# Designing a minibinder against a nitrogen regulatory protein

The target was a nitrogen regulatory protein from Hyphomicrobiales, possibly a single domain of it.

Target sequence: MTDISQLIAPDAVLAGLKAMSKEQCLDLLARHAAAATGVASDVIATALKRREALGSTGIGNGIAMPHAPIDGLIAPFGLLACLAKPLPFDAVDGEPVDILCLILTPEAGQGQHLNALACVARRLQRPEIREAIRRARHPQDVHAALCES

Starting binder sequence: DDDSDDDADFYSTEAKIGILKVLVVDLLQFDPDSPEDKAQVMEAAGGDPQMKKLLKEALELYKKGKKFVKNPKDMKKLAKKVFKKALKLLKKQ

Structure prediction before any mutation:
């Protein structure tokens, strides 16, 4: 399944998120994901940091895609976050990040996480999509920009 | 003709770079001899022949290089090397 709207629910969108560091940003994302999934926040944060340590998930153009397999997660979970202020993320183009797409997957099986990551990355690399997300005033407008053509 | 570059199913060059950056590390856990793993890699290519070739090459490079990985530092170095090689191939067409 590669339908972004089924991965990222309309209420799984955060606008104006404030983070002072990459580590704090991953902790904040983990807290919101914990509230939505029921998995402990420190489990999610540890997994995200472990994956990020192997190589930044900053794909360029202000975008990062933090992701990890999560022990105890039953179904894939996605969350889109817009930062109030761009944040250094060691992205591939050296630019700070203001759009993050968090993707968590169950540890059992491989699922569709590669395809989901690729689909979201392709969508977010469209300049008009990034601009629509950055201009959006409400989370539902952000979600529409990501999920609609 | 008024064709938009956006109406093809192909990845843009920027999208390919971003996808390689994200996925190359994840391919460490995939087996190129597994039909199921290959299917996931092929699906991630999104029908783009160049991306398909790059992801397959990355997977094969991991298969060869994993034999020499003894610690997490080696794993990070291998991922960096594979990404650089895939990027070089992407730029040469």
């Amino acid at each position: 399944m590669t339908d972004i709207s089924q991965l990222i629910a309309p209420d799984a969108v955060l606008a104006g998120l404030k983070a002072m560091s990459k580590e704090q940003c991953l902790d904040l994302l983990a807290r919101h994901a914990a509230a939505a999934t029921g998995v402990a926040s420190d489990v999610i944060a540890t997994a995200l940091k472990r994956r990020e340590a192997l190589g930044s998930t900053g794909i360029g153009n202000g975008i990062a895609m933090p992701h990890a397999p999560i022990d105890g997660l039953i179904a894939p979970f996605g969350l889109l976050a817009c930062l109030a202020k761009p944040l250094p993320f060691d992205a591939v183009d050296g630019e700070p990040v203001d759009i993050l797409c968090l993707i968590l997957t169950p540890e059992a099986g491989q699922g569709q996480h590669l395809n989901a990551l690729a689909c979201v990355a392709r969508r977010l690399q469209r300049p008009e999509i990034r601009e629509a997300i950055r201009r959006a005033r409400h989370p539902q407008d952000v979600h529409a920009a990501l999920c609609e053509s | 003709d008024d064709d938009s570059d956006d109406d093809a199913d192909f990845y843009s060059t920027e999208a390919k770079i971003g996808i390689l950056k994200v996925l190359v590390v994840d391919l460490l856990q995939f087996d190129p001899d597994s039909p199921e793993d290959k299917a996931q890699v092929m699906e991630a290519a999104g029908g783009d022949p160049q991306m398909k070739k790059l992801l397959k090459e990355a997977l094969e490079l991991y298969k060869k290089g994993k034999k020499f990985v003894k610690n997490p530092k080696d794993m990070k170095k291998l991922a960096k090397k594979v990404f650089k090689k895939a990027l070089k191939l992407l730029k040469k067409q």

All structures and effects on binding described here were computed, not measured.

## Variant 1

When introduced into the starting binder, Ala15 to Gly was predicted to improve binding and was kept. In helix 1, alanine had rested against the target's Gln125, which glycine only grazed, while binder Val41 gained contact with target Leu114. Removing the methyl group may have let the helix settle more comfortably.

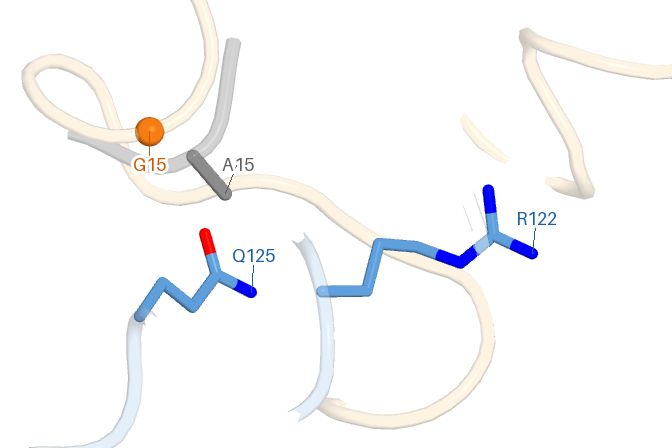
Ala15 to Gly near target Arg122 and Gln125, with the old side chain gray, the new one orange and target residues blue. Here and below, any dashes link polar atoms that lie close in one sampled model; the description keeps to bonds found in a majority of the models.

## Variant 2

By the model's reckoning, combining Ala8 to Lys, Leu23 to Tyr and Val41 to Tyr gave a far weaker binder than the best design so far. Loop position 8 lost its backbone hydrogen bond to target Arg122. Tyr41 still reached target Leu114, but Tyr23 lost leucine's contact with it. The binder repositioned, and its Val22 and Val25 lost contacts with target Arg51. Two bulky rings may have crowded a surface suited to aliphatic side chains.

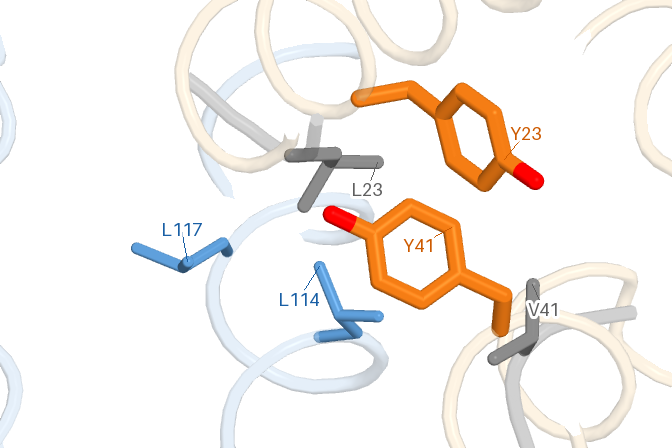
Leu23 to Tyr and Val41 to Tyr near target Leu114 and Leu117.

## Variant 3

Glu14 to Tyr, Gly18 to Val and Val25 to Phe, all in helix 1, together gave a predicted large loss of binding. Tyr14 hydrogen-bonded to the target's Asn61, and Val18 met its Ile59 and Gln125. Phe25 kept target Leu54 but traded Arg51 for Gly55, and binder Tyr11 stopped leaning on target Arg122. The added contacts did not explain the decline.

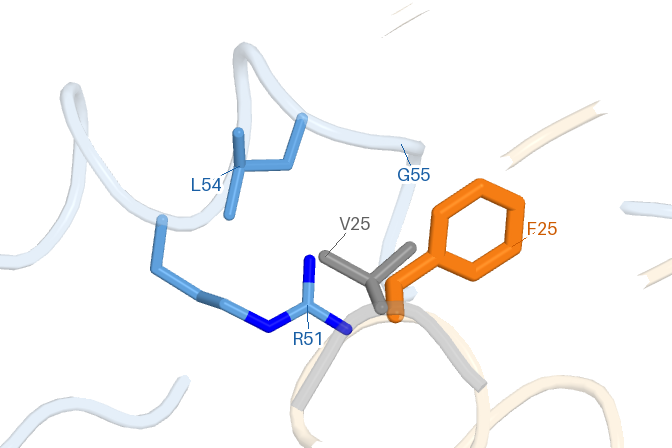
Val25 to Phe near target Arg51, Leu54 and Gly55.

## Variant 4

With Phe10 to Asn, Tyr11 to Thr and Phe83 to Ala, modelled binding underperformed the best design so far. Loop position 10 lost its backbone hydrogen bond to target Gln125. Thr11 hydrogen-bonded to the backbone of target Arg122 but lacked tyrosine's packing against that residue. In helix 4, Ala83 gave up a faint contact with target Val92. The loss of aromatic surface was a plausible cause.

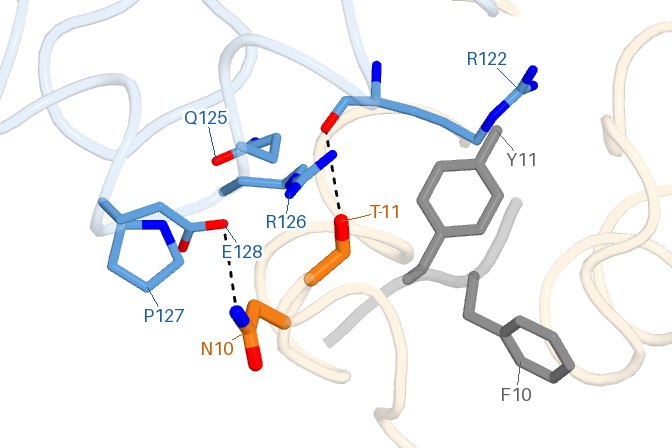
Tyr11 to Thr and Phe10 to Asn near target Arg122, Gln125 and Arg126, with the earlier binder superimposed on the new pose.

## Variant 5

Introduced together, Tyr11 to Ser, Ile17 to Leu and Glu43 to Asp were predicted to impair binding severely. Leu17 sat more firmly against target Val92, but Ser11 lost both the hydrogen bond and the packing with target Arg122. In helix 2, the shorter Asp43 scarcely reached target Asn115, and Val41 left target Leu114. Lost reach may have outweighed the local gain.

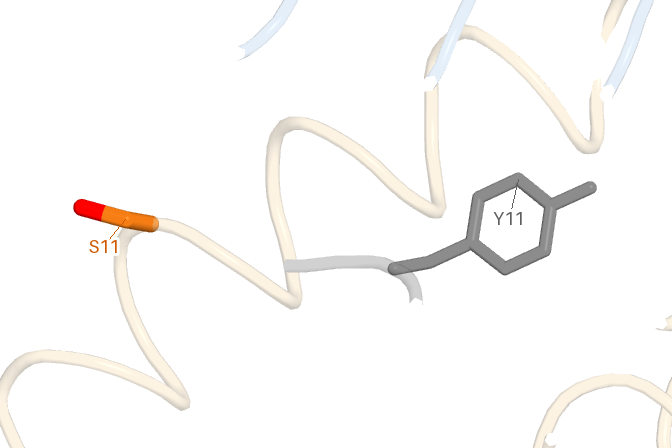
Tyr11 to Ser, with the earlier binder superimposed on the new pose and no target residue near enough to draw.

## Variant 6

The model rated Phe10 to Tyr, Val22 to Glu and Leu27 to Met, combined, as far weaker than the best design so far. Tyr10 lost the backbone hydrogen bond to target Gln125, and Met27 lost a light contact with target Leu114. Glu22 replaced a backbone hydrogen bond to target Arg51 with a salt bridge, but still lay against the target's Thr57 and Ile59. Burying a charge there may have cost more than the salt bridge returned.

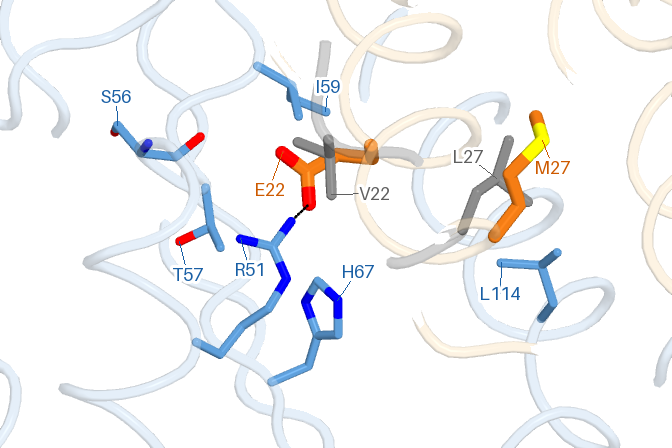
Val22 to Glu and Leu27 to Met near target Arg51, Thr57, Ile59 and Leu114.

## Variant 7

Gly15 to His, Lys21 to Trp and Leu23 to Val jointly produced what was expected to be a much poorer binder. His15 pressed against target Gln125, and Val23 retained target Leu114. Trp21 kept target Val92 while adding contact with Gly55 and a hydrogen bond to the Ser56 backbone. However, binder Val41 and Glu43 lost target Leu114 and Asn115, respectively. Restoring bulk at position 15 may have contributed, although this was not tested alone.

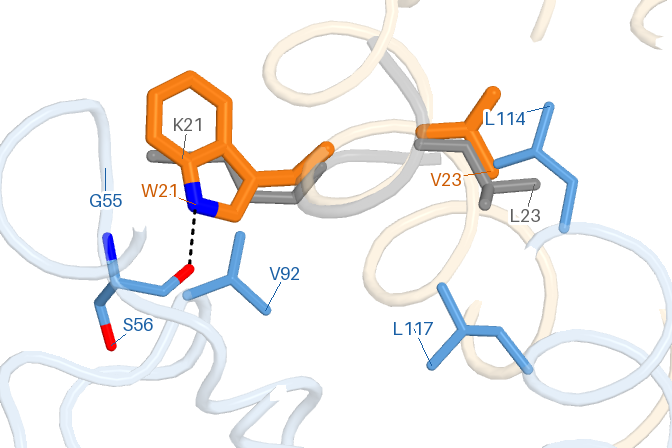
Lys21 to Trp and Leu23 to Val near target Gly55, Ser56, Val92 and Leu114.

## Variant 8

With Asp7 to Tyr, Phe10 to His and Ala45 to Leu, computed binding fell far below the best design so far. Loop position 7 made no lasting contact before or after, and His10 lost the backbone hydrogen bond to target Gln125. Leu45 reached target Ala118, but its helix 2 neighbors Glu43 and Ala44 lost target Asn115 and Leu114. The larger side chain may have propped that helix away.

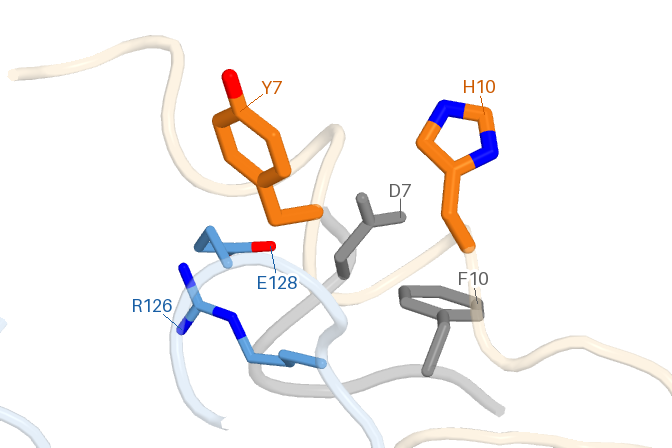
Phe10 to His and Asp7 to Tyr near target Arg126 and Glu128, with the earlier binder superimposed on the new pose.

## Variant 9

On its own, Ala44 to Leu was predicted to impair binding. Like alanine, leucine contacted target Leu114 and made a backbone hydrogen bond to target Arg122. Yet binder Val41 lost target Leu114, and binder Glu43 lost target Asn115. Leucine probably needed more room than this part of helix 2 offered.

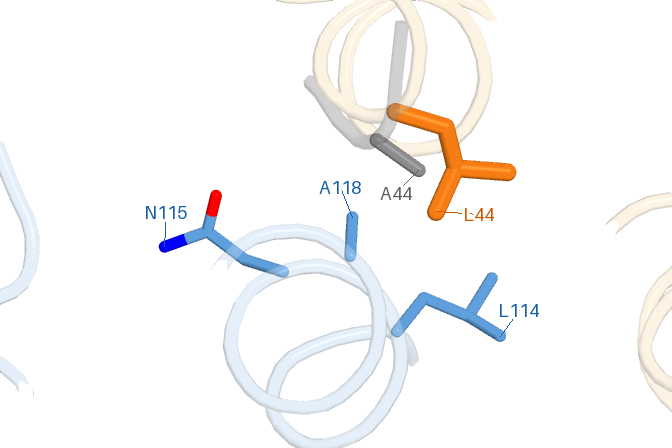
Ala44 to Leu near target Leu114, Asn115 and Ala118.

## Variant 10

By the model's estimate, Ser12 to Glu, Leu23 to Gly and Gln40 to Lys together made a far weaker binder. Loop position 12 lost its hydrogen bonds to target Gln125, Gly23 left target Leu114 untouched, and Lys40 only brushed target Gly111, whose backbone glutamine had hydrogen-bonded. Binder Tyr11 and Glu43 also lost packing. With both polar and hydrophobic contacts removed, no single mutation could be blamed.

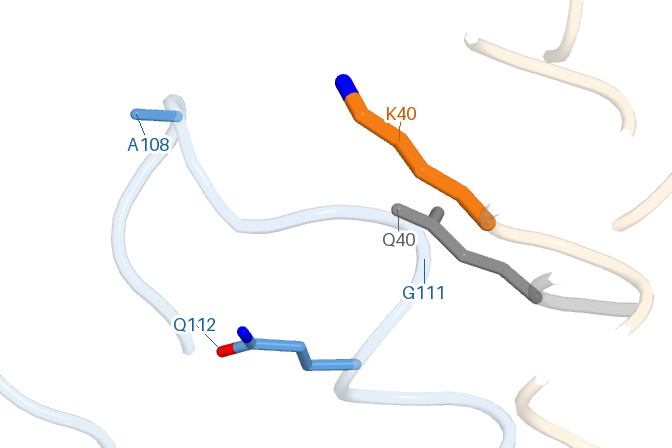
Gln40 to Lys near target Ala108, Gly111 and Gln112.

## Variant 11

Phe30 to Val gave a predicted large drop in binding. From the loop after helix 1, phenylalanine had covered the target's Gly111, His113 and Leu114. With valine, the binder could not be placed reliably, so its new contacts were uncertain. The broad ring was probably an anchor that a small branched side chain could not replace.

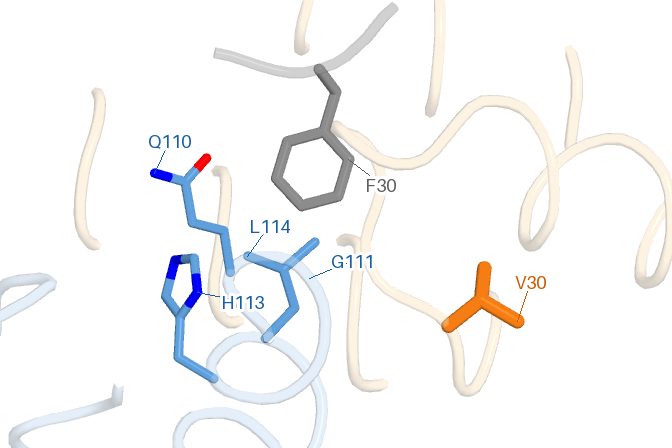
Phe30 to Val near target Gly111, His113 and Leu114, with the variant superimposed on the earlier design's pose.

## Variant 12

Modelled binding of the Gln40 to Leu variant paralleled the best design so far, and the mutation was not kept. Leucine still lay against target Gly111 from helix 2, but could not hydrogen-bond to its backbone. Binder Glu43 also lost contact with target Asn115. Neither interaction therefore seemed essential.

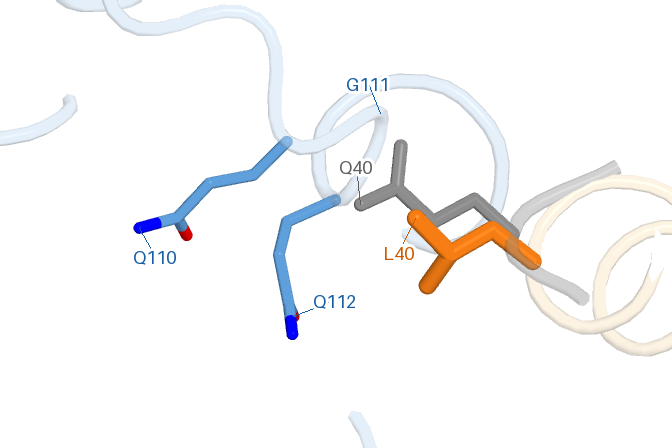
Gln40 to Leu near target Gln110, Gly111 and Gln112.

## Variant 13

Lys21 to His was predicted to improve binding and was carried forward. Lysine had rested on target Val92, whereas histidine lay against the target's Gly55 and Ser56 and hydrogen-bonded to the Ser56 backbone. Binder Gly15 and Ile19 also engaged target Gln125, and binder Leu28 met target Leu54. A compact polar ring apparently suited this exposed loop backbone. Tryptophan had bonded to the same backbone in variant 7, where its bulk or the accompanying mutations may have masked any benefit.

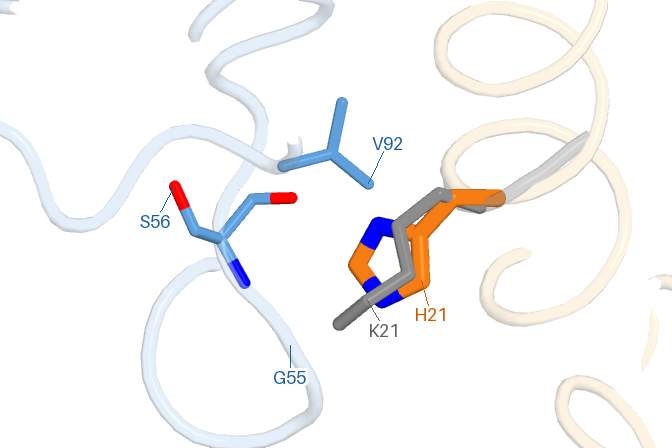
Lys21 to His near target Gly55, Ser56 and Val92.

## Variant 14

The model judged Asp1 to Ser, Val22 to Leu and Gln40 to Ala, combined, to bind more strongly than the best design so far, and all three were kept. Position 1 stayed clear of the target. Leu22 preserved valine's backbone hydrogen bond to target Arg51 and its contacts with the target's Thr57, Ile59 and Leu117, while also reaching Met65. Ala40 still touched target Gly111 but lost glutamine's hydrogen bonds. Binder Gln29 gained a backbone hydrogen bond to target Gln110, and binder Glu43 lost a hydrogen bond to target Asn115. Fuller hydrophobic packing at position 22 was a plausible explanation, though not an isolated one.

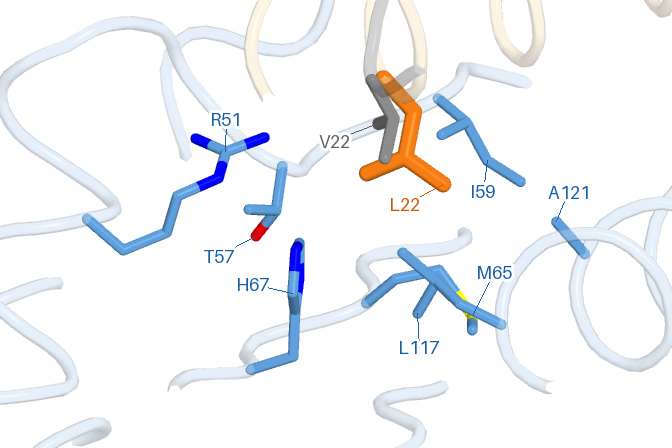
Val22 to Leu near target Arg51, Thr57, Ile59, Met65 and Leu117.

## Variant 15

Ser4 to Asp was predicted to be roughly neutral for binding and was not retained. Neither residue in this N-terminal loop held any contact with the target, so the added charge presumably had little to act on.

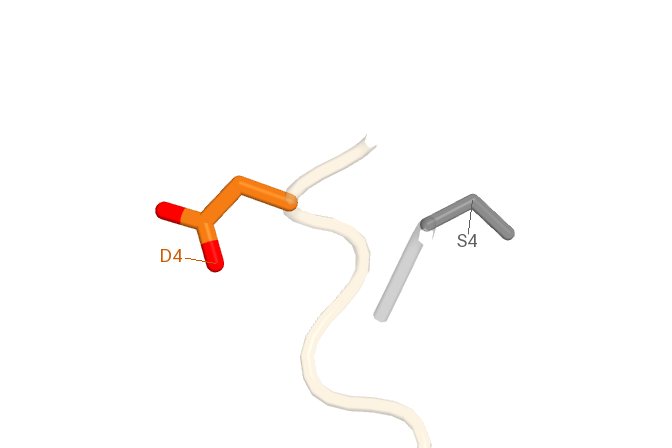
Ser4 to Asp, with the earlier binder superimposed on the new pose and no target residue near enough to draw.

## What the predictions favored

The best design overall was variant 14, carrying Asp1 to Ser, Ala15 to Gly, Lys21 to His, Val22 to Leu and Gln40 to Ala. Its interface was modelled with confidence, and its predicted binding far exceeded that of the starting binder.

Final binder sequence: SDDSDDDADFYSTEGKIGILHLLVVDLLQFDPDSPEDKAAVMEAAGGDPQMKKLLKEALELYKKGKKFVKNPKDMKKLAKKVFKKALKLLKKQ

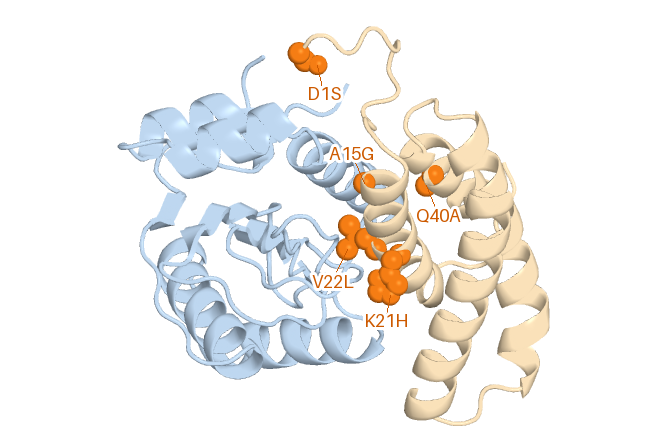
The final complex, with the target pale blue, the binder pale orange and side chains that differ from the start as orange spheres.

Helix 1 carried most of the interface. The predictions favored glycine at binder position 15, beside target Gln125, and histidine at 21, against the target's Gly55 and Ser56. Aliphatic side chains appeared to suit position 22, facing the target's Ile59, Met65 and Leu117, and position 23, facing its Leu114 and Ala118. Binder Asp26, never varied, supplied a salt bridge to target Arg51 and a hydrogen bond to target His67. Around target Leu114, the predictions favored phenylalanine at binder position 30 and a small residue at 44, while position 40 tolerated glutamine, leucine or alanine.

The clearest mutations to avoid were Phe30 to Val and Ala44 to Leu. Evidence from combined mutations also argued, less directly, against a charge at position 22, added bulk at 15, 25 or 45, and replacing binder Phe10, Tyr11 or Leu23.